# Fitting an antibody to an ASCH domain

A tryptophan sits in a helix near the start of our target, with an arginine beside it and a glutamate one turn along. The target is an ASCH domain-containing protein from the Parcubacteria group, and the binder is an antibody Fv.

Target sequence: MKTLKFKDFKARWILEGVKTATMRLFDDKDLKDGDELELVNSDSGEAFSKAVITEVVYKKLGEIDDIDLDGHEKWDSKDEMLQSLKKYYGDKVNLDTMVKVVKFKLINEQD

Starting design: VH: QVQLVQSGAEVKKPGASVKVSCKAFGYNLPEVGVHWVRQAPGQGLEWVGWIFPLGRNKNYAQKFQGRVTMTRDTSISTAYMELSRLRSDDTAVYYCARPDKPRFHQQIWGQGTMVTVSS VL: DIQMTQSPSSVSASVGDRVTIACRASESLSESLNWYQQRPGKAPQLLIYAASDRASGVPSRFSGSGSGTDFTLTINSLQPEDFATYYCQQVGLLGVTFGGGTKLEIK

Predicted structure:
């Protein structure tokens, strides 16, 4: 089972039901439609949910649109998006950087 | 636009229960979690609990465990918070709140429900 | 439970001033700390999330910083509409805690 890690506040958005997509840069994981995921809180190290991938979009960052970002948190501008991603991934990020948008749906769990 | 509309003010005696409703307009309440927060007159904000659509559905602040129940009626897009064994220090404005769907960090708040507990 | 200690409890300042509000957690937090503004008679509004990220529509004069146990909210050029009470909030897996609030009064 493949894993995706999320900072605490993003894991919370996932549990709250508003976040159903994540953007990954420089990621070698072979993520495909139908893959089962374990979602892990990167701050605690604990798994918080399971999910299934519903779509993977792979484009240049500058070509990402609102449809591609459905279920992802929005920035007010492409500049803000770029600065946010540079903060996380470093200054090598630019509008020609390939990005993977992974859309997912939580799956029901028993305790 | 999404709006949260809460039930009207309540006056209760100690020992009674109150059930506050929070109706969502705009998009389907069952897809998004709801938080409950209260504020006693002249005091700060206090979290009561949340009810989420998946995973662990509910969690309550420790001081309310055993006295609060949060539920949802998806057919009318309404969330509820019921607080039992009321005491005078439960007098507060009770708010429901939820994240805004396209901007997750933003919060949509209900108008508040004043609950007064007096003898 | 995580305790959140907020200081000062109140501050008076003039339009154009720089105001700094502090919030200390009883335990080290990740970046899961928020700041809220509450105007008199209104529901609270989110200003800052994830310690330093401005919520949509929040003016750039508001900034958040900090990590671990120590966090700050700064207003760089106080405006008349900033008269309000400010709350920090930690958000964890087990629950949420607010700070005691800071009432900002404009002279």
């Amino acid at each position: 089972m493949k894993t995706l890690k999320f900072k605490d506040f993003k894991a919370r958005w996932i549990l709250e039901g508003v976040k159903t997509a994540t953007m990954r840069l420089f990621d070698d994981k072979d993520l495909k439609d139908g893959d089962e995921l374990e979602l892990v809180n990167s701050d605690s190290g604990e798994a918080f949910s399971k999910a299934v991938i519903t779509e993977v979009v792979y484009k240049k960052l500058g070509e990402i649109d609102d449809i591609d970002l459905d279920g992802h948190e929005k920035w007010d501008s492409k500049d803000e998006m770029l600065q946010s991603l540079k903060k996380y991934y470093g200054d090598k990020v630019n509008l020609d950087t390939m990005v993977k948008v992974v859309k997912f749906k939580l799956i029901n769990e028993q305790d | 636009q999404v709006q949260l509309v809460q039930s009207g003010a309540e006056v209760k005696k100690p020992g009674a229960s109150v059930k506050v409703s929070c109706k969502a307009f705009g998009y389907n309440l069952p897809e998004v979690g709801v938080h409950w927060v209260r504020q006693a007159p002249g005091q700060g904000l206090e979290w009561v609990g949340w009810i989420f659509p998946l995973g662990r559905n509910k969690n309550y602040a420790q001081k309310f465990q055993g006295r609060v129940t949060m539920t949802r009626d998806t057919s009318i897009s309404t969330a509820y918070m019921e607080l039992s064994r009321l005491r005078s220090d439960d007098t507060a404005v009770y708010y429901c709140a939820r994240p805004d769907k396209p901007r997750f960090h933003q919060q949509i708040w209900g108008q508040g429900t004043m609950v007064t507990v007096s003898s | 439970d995580i305790q959140m200690t907020q200081s000062p409890s109140s501050v008076s300042a003039s339009v154009g001033d720089r105001v700094t509000i502090a919030c200390r957690a009883s335990e080290s937090l990740s970046e899961s700390l928020n700041w809220y503004q509450q105007r008199p008679g209104k529901a609270p509004q989110l200003l800052i999330y994830a310690a330093s990220d401005r919520a949509s529509g929040v003016p750039s004069r508001f900034s958040g910083s900090g990590s671990g146990t120590d966090f700050t909210l700064t207003i760089n050029s106080l405006q008349p509409e900033d008269f309000a009470t400010y709350y920090c909030q930690q958000v964890g897996l087990l629950g949420v805690t607010f700070g005691g609030g800071t009432k900002l009064e404009i002279k």

Every structure and outcome here is computed, not measured, and real binding may differ. Numbering runs sequentially along each chain, without an antibody scheme. Each round makes replacements in the incumbent, the best design so far, and is judged against it.

## The heavy-chain loops and their neighbours

Round 1 combines heavy-chain G33Y and R103Q with light-chain S32R. The starting design has no reliable placement on the target, so the old contacts are unknown. Do these replacements help or hurt?

Prediction: They hurt. The variant cannot be placed reliably either, leaving no contacts to explain why. We keep the starting design.

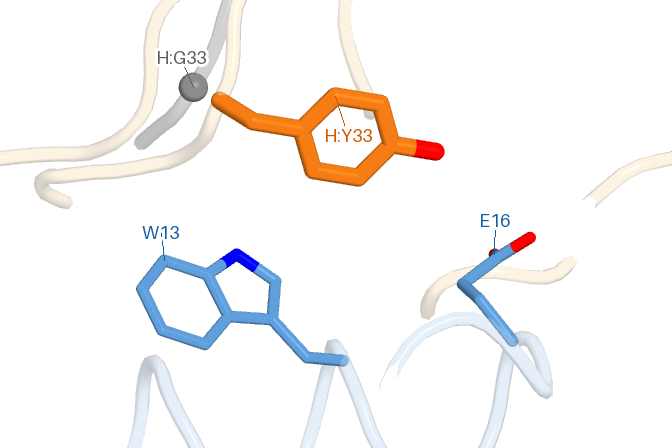
Heavy-chain G33Y near target Trp13 and Glu16, with the old binder laid onto the new pose, the old side chain gray, the new one orange and target residues blue. In every panel, a dashed line is a polar contact in that particular model; some don't hold up in repeat predictions, and the text doesn't count them.

Round 2 makes heavy-chain F104P in CDR-H3, again with no known contacts beforehand. Would predicted binding suffer?

Prediction: No, it would improve, and this becomes the incumbent. The antibody now has a defined position, with its Pro104 against target Trp13, Val18 and Glu73. Proline restricts the backbone, which may help settle this loop on a partly hydrophobic patch.

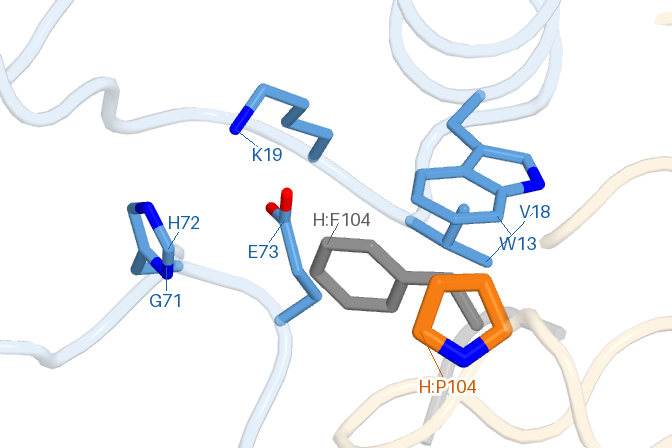
Heavy-chain F104P with target Trp13, Val18 and Glu73.

Round 3 makes heavy-chain P102S, where the proline shares a backbone hydrogen bond with target Lys74. Suppose I claim the variant is the better binder in the model. Do you agree?

Prediction: Agree, and we carry it forward. Serine keeps that bond and also rests against Lys74. Heavy-chain Lys101 gains a salt bridge to target Asp70, and heavy-chain Arg103 no longer crowds the like-charged Lys74, though a bond to target Gln110 goes. A freer backbone probably lets the loop adjust.

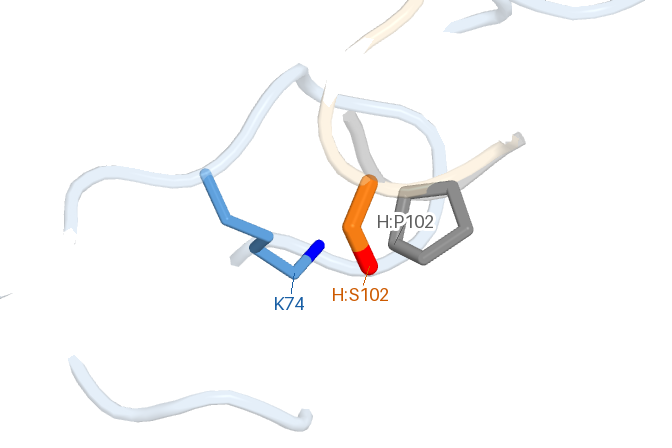
Heavy-chain P102S with target Lys74.

Round 4 pairs heavy-chain H35N and P104S. His35, in CDR-H1, hydrogen-bonds to target Glu16, while Pro104 covers target Trp13, Val18 and Glu73. Is the variant better, worse or the same?

Prediction: Far worse, so the incumbent stays. Heavy-chain Asn35 bonds to target Arg12 and Glu16. Heavy-chain Ser104 leaves the tryptophan patch for target Lys74, which heavy-chain Ser102 releases. Losing the nonpolar ring is a plausible cause, though neither replacement is tested alone.

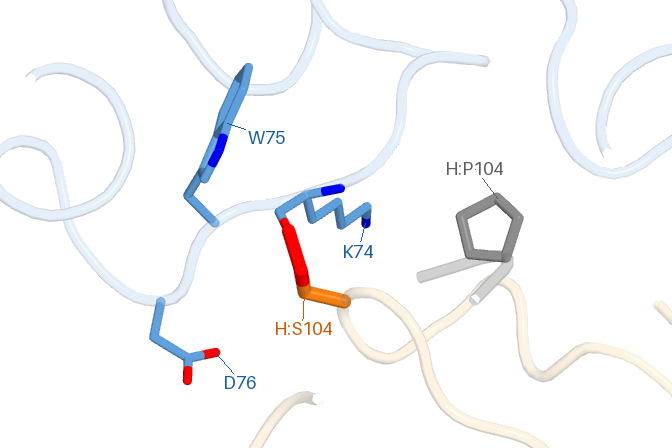
Heavy-chain P104S with target Lys74, Trp75 and Asp76, the old binder laid onto the new pose.

## Around the target's helix

Round 5 makes heavy-chain F52S in CDR-H2 and light-chain V91S in CDR-L3. The phenylalanine lies against target Leu15 and Glu16, the valine against target Arg12. Do two serines help or hurt?

Prediction: They help, and both are kept. Heavy-chain Ser52 hydrogen-bonds to target Glu109, while light-chain Ser91 only grazes the helix. Heavy-chain Trp50 now packs against and bonds to Glu16, although the bridge to target Asp70 is lost. Less bulk may let Trp50 approach, but the credit belongs to the pair.

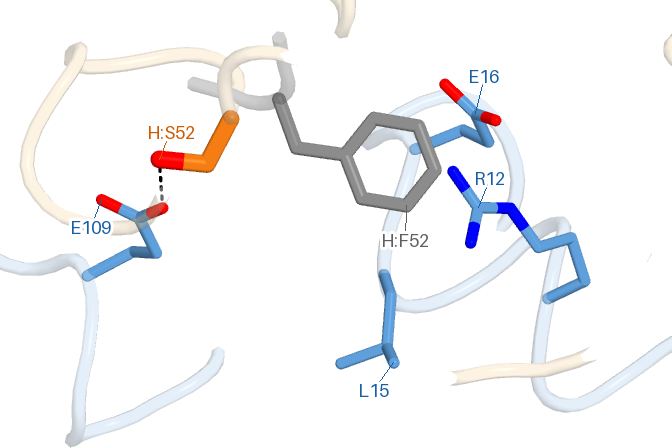
Heavy-chain F52S with target Arg12, Leu15, Glu16 and Glu109.

Round 6 combines heavy-chain N57D with light-chain D53N and G92L. The old residues respectively hydrogen-bond to target Glu109, form a salt bridge with target Lys87, and bond through the backbone to target Arg12. Would predicted binding suffer?

Prediction: Yes, severely, and the variant is dropped. All three interactions disappear. Heavy-chain Asp57 puts negative charge beside Glu109, and light-chain Leu92 leans on target Asp8. Repulsion and lost bonds could both contribute.

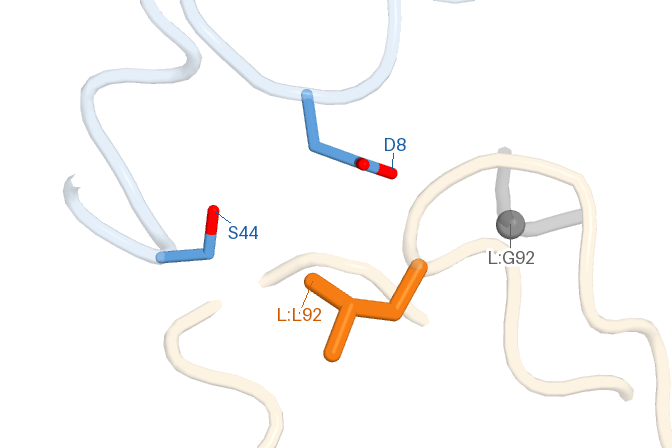
Light-chain G92L with target Asp8 and Ser44.

Round 7 makes heavy-chain P99F in CDR-H3, where proline nestles against target Glu16 and Val18. The claim is that phenylalanine improves predicted binding. Agree or disagree?

Prediction: Disagree; it is far worse, and proline stays. The antibody no longer has a dependable placement. Perhaps the larger ring cannot fit, or the loop needs proline's constraint.

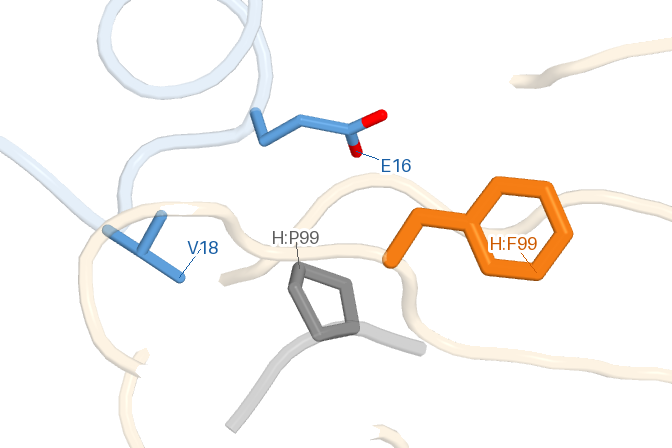
Heavy-chain P99F with target Glu16 and Val18, the variant laid onto the earlier design's pose.

Round 8 makes heavy-chain H35G, removing a side chain that hydrogen-bonds to target Glu16. Can you tell me whether this is better, worse or the same?

Prediction: About the same, so the incumbent stands. Glu16 loses its bonds to heavy-chain positions 35 and 50, while CDR-H2 trades target Glu109 for Gln110 and Asp111. The new bonds may offset the losses.

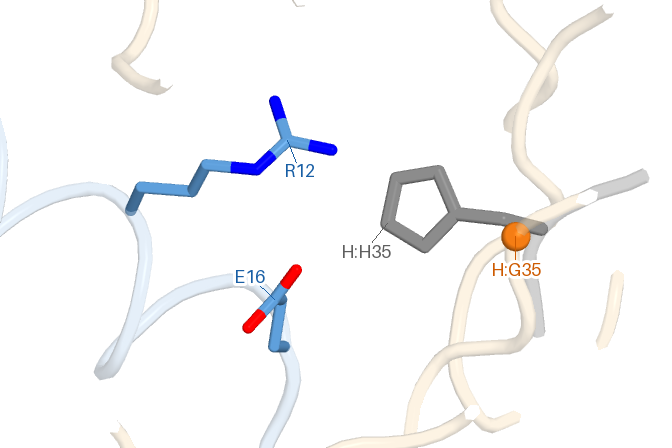
Heavy-chain H35G with target Arg12 and Glu16.

Round 9 joins heavy-chain H35N and H105Q to light-chain V96Y. His35 bonds to target Glu16, His105 brushes target Trp13, and Val96, in CDR-L3, has no consistent partner. Does the trio help or hurt?

Prediction: It helps, and all three enter the incumbent. Light-chain Tyr96 lies against target Arg12 and hydrogen-bonds to both Arg12 and Glu16, while light-chain Glu31 gains a salt bridge to target Lys7. The new heavy-chain residues make only faint contact. Tyrosine's reach and hydroxyl offer the likeliest explanation, though its effect is not isolated.

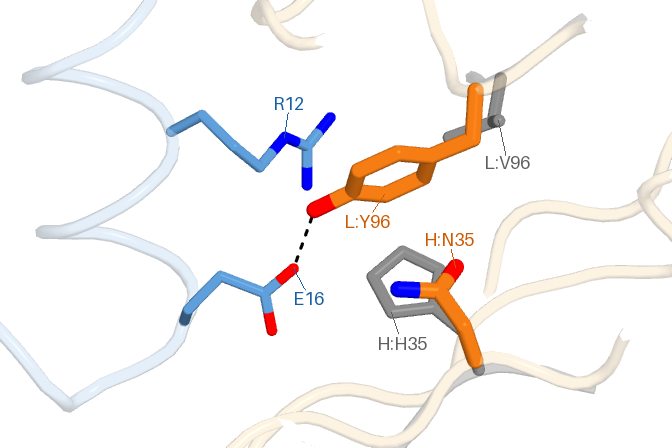
Light-chain V96Y and heavy-chain H35N with target Arg12 and Glu16.

## The second loops and CDR-L3

Round 10 makes heavy-chain P53T and light-chain D53W. The proline rests on target Glu16, and the aspartate pairs with target Lys87. Would predicted binding suffer?

Prediction: No, it would hold about steady, and the incumbent remains. Threonine skims target Leu15, Glu16 and Gly17, while tryptophan lies across target Ser84 and Lys87. Its broad surface may compensate for the salt bridge.

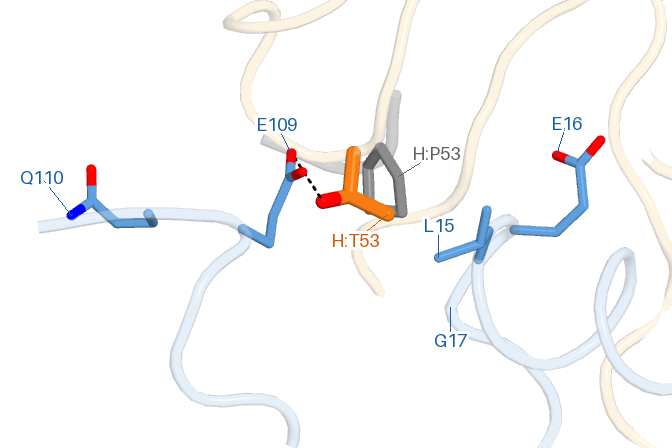
Heavy-chain P53T with target Leu15, Glu16 and Gly17.

Round 11 makes light-chain Y49L, S52E and L93M. Framework Tyr49 contacts target Trp13, and Ser52 just reaches target Lys87. Leu93 fits against target Ala11, Arg12, Leu15 and Phe48, its backbone bonding to target Asp8 and Arg12. Would you agree that this variant should bind better in the model?

Prediction: Disagree; it binds worse and is set aside. Light-chain Leu49 still meets Trp13, and Glu52 forms a salt bridge with Lys87. Methionine keeps much of the packing, but light-chain positions 92 and 93 both lose their backbone bonds to Arg12, which may outweigh the new charge pair.

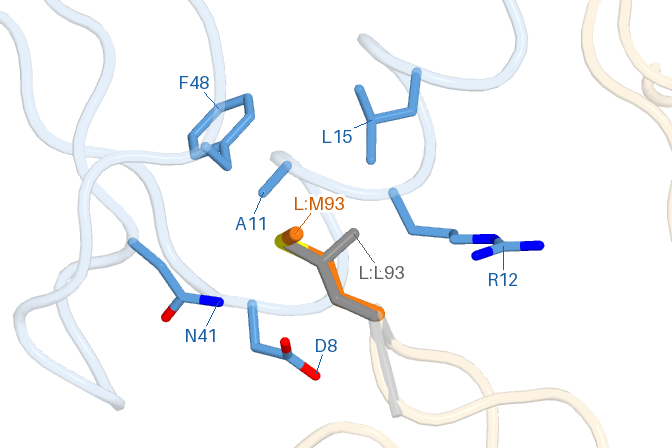
Light-chain L93M with target Asp8, Ala11, Arg12, Leu15, Asn41 and Phe48.

Round 12 pairs heavy-chain L54T with light-chain G92Q. The leucine touches target Gln110, and the glycine's backbone bonds to target Arg12. Better, worse or the same?

Prediction: Far worse, and neither is kept. Threonine moves to target Asp111, glutamine loses the Arg12 bond, and light-chain bonds to target Phe9 and Asp76 vanish. As in round 6, a side chain at light-chain 92 may disturb a backbone shape that glycine permits.

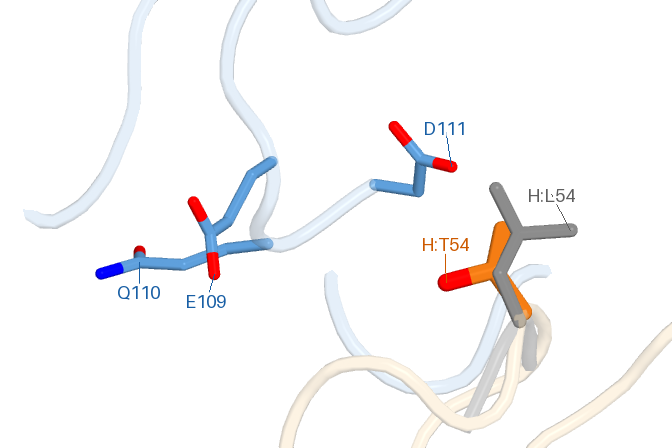
Heavy-chain L54T with target Glu109, Gln110 and Asp111.

Round 13 makes heavy-chain L54N alone, replacing that same leucine against target Gln110. Does it help or hurt?

Prediction: Neither, so leucine stays. Asparagine hydrogen-bonds to target Asp111, apparently a fair exchange on this polar tail. That tolerance points toward light-chain G92Q as the trouble in round 12, although asparagine is not threonine.

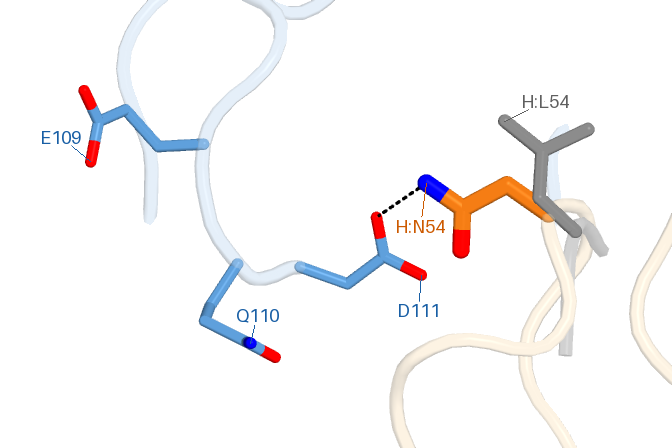
Heavy-chain L54N with target Glu109, Gln110 and Asp111.

## Along the target's loop from Gly71 to Asp76

Round 14 makes heavy-chain P104F, restoring phenylalanine where proline meets target Trp13, Val18 and Glu73. Would predicted binding suffer?

Prediction: No, it would be about level, and we retain proline. The larger ring covers the same patch and extends to target Lys19, Gly71 and His72, but heavy-chain Ser102 releases target Lys74 and the bridge to target Lys87 goes. Proline's advantage in round 2 therefore seems to depend on the surrounding sequence.

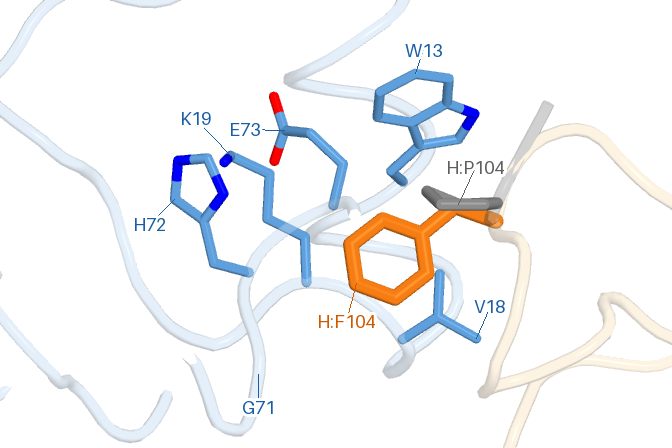
Heavy-chain P104F with target Trp13, Val18, Lys19, Gly71, His72 and Glu73.

Round 15 makes heavy-chain N57K and light-chain S56N. The old residues hydrogen-bond to target Glu109 and Asp76, respectively. I claim that predicted binding improves. Agree or disagree?

Prediction: Disagree; it is about equal, leaving the incumbent in place. Light-chain Asn56 preserves the Asp76 bond, while heavy-chain Lys57 finds no lasting partner. The Glu109 bond appears dispensable.

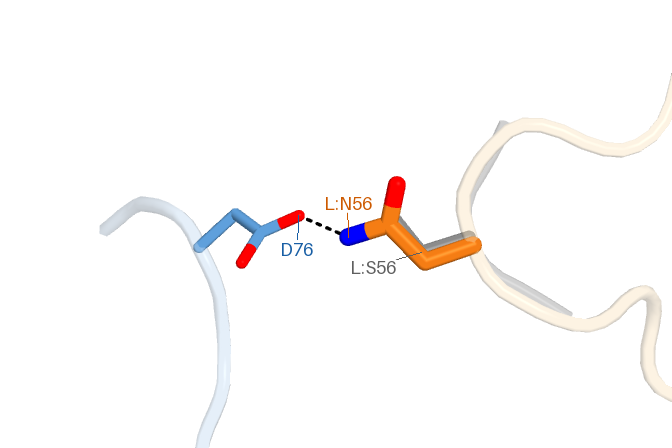
Light-chain S56N with target Asp76.

## What this target wants

The best design comes from round 9 and is predicted to bind far better than the start, with a confidently modelled interface. It carries heavy-chain H35N, F52S, P102S, F104P and H105Q, plus light-chain V91S and V96Y.

Final design: VH: QVQLVQSGAEVKKPGASVKVSCKAFGYNLPEVGVNWVRQAPGQGLEWVGWISPLGRNKNYAQKFQGRVTMTRDTSISTAYMELSRLRSDDTAVYYCARPDKSRPQQQIWGQGTMVTVSS VL: DIQMTQSPSSVSASVGDRVTIACRASESLSESLNWYQQRPGKAPQLLIYAASDRASGVPSRFSGSGSGTDFTLTINSLQPEDFATYYCQQSGLLGYTFGGGTKLEIK

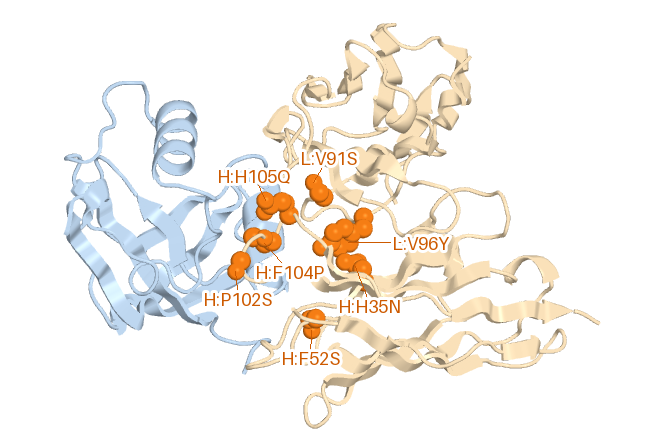
The whole final complex, with the target pale blue, the binder pale orange and side chains that differ from the start as orange spheres.

The predictions favor hydrogen-bond partners around target Arg12 and Glu16: light-chain Tyr96, heavy-chain Trp50, and the backbones of light-chain Gly92 and Leu93. That leucine also covers a hydrophobic patch at target Ala11, Leu15 and Phe48. Nearby, small polar residues at heavy-chain 52 and light-chain 91 are favored as a pair.

In the heavy chain's third loop, they favor proline at 99, serine at 102 against target Lys74, and a nonpolar ring at 104 over target Trp13 and Val18. Proline and phenylalanine serve about equally at 104 once the other replacements are present.

Heavy-chain 35, 53, 54 and 57 and light-chain 53 and 56 each tolerate some change. The predictions argue against phenylalanine at heavy-chain 99. Less certainly, because these came with other replacements, they also disfavor serine at heavy-chain 104, an acid facing target Glu109, and changes at light-chain 92 or 93 that break the backbone's hold on target Arg12.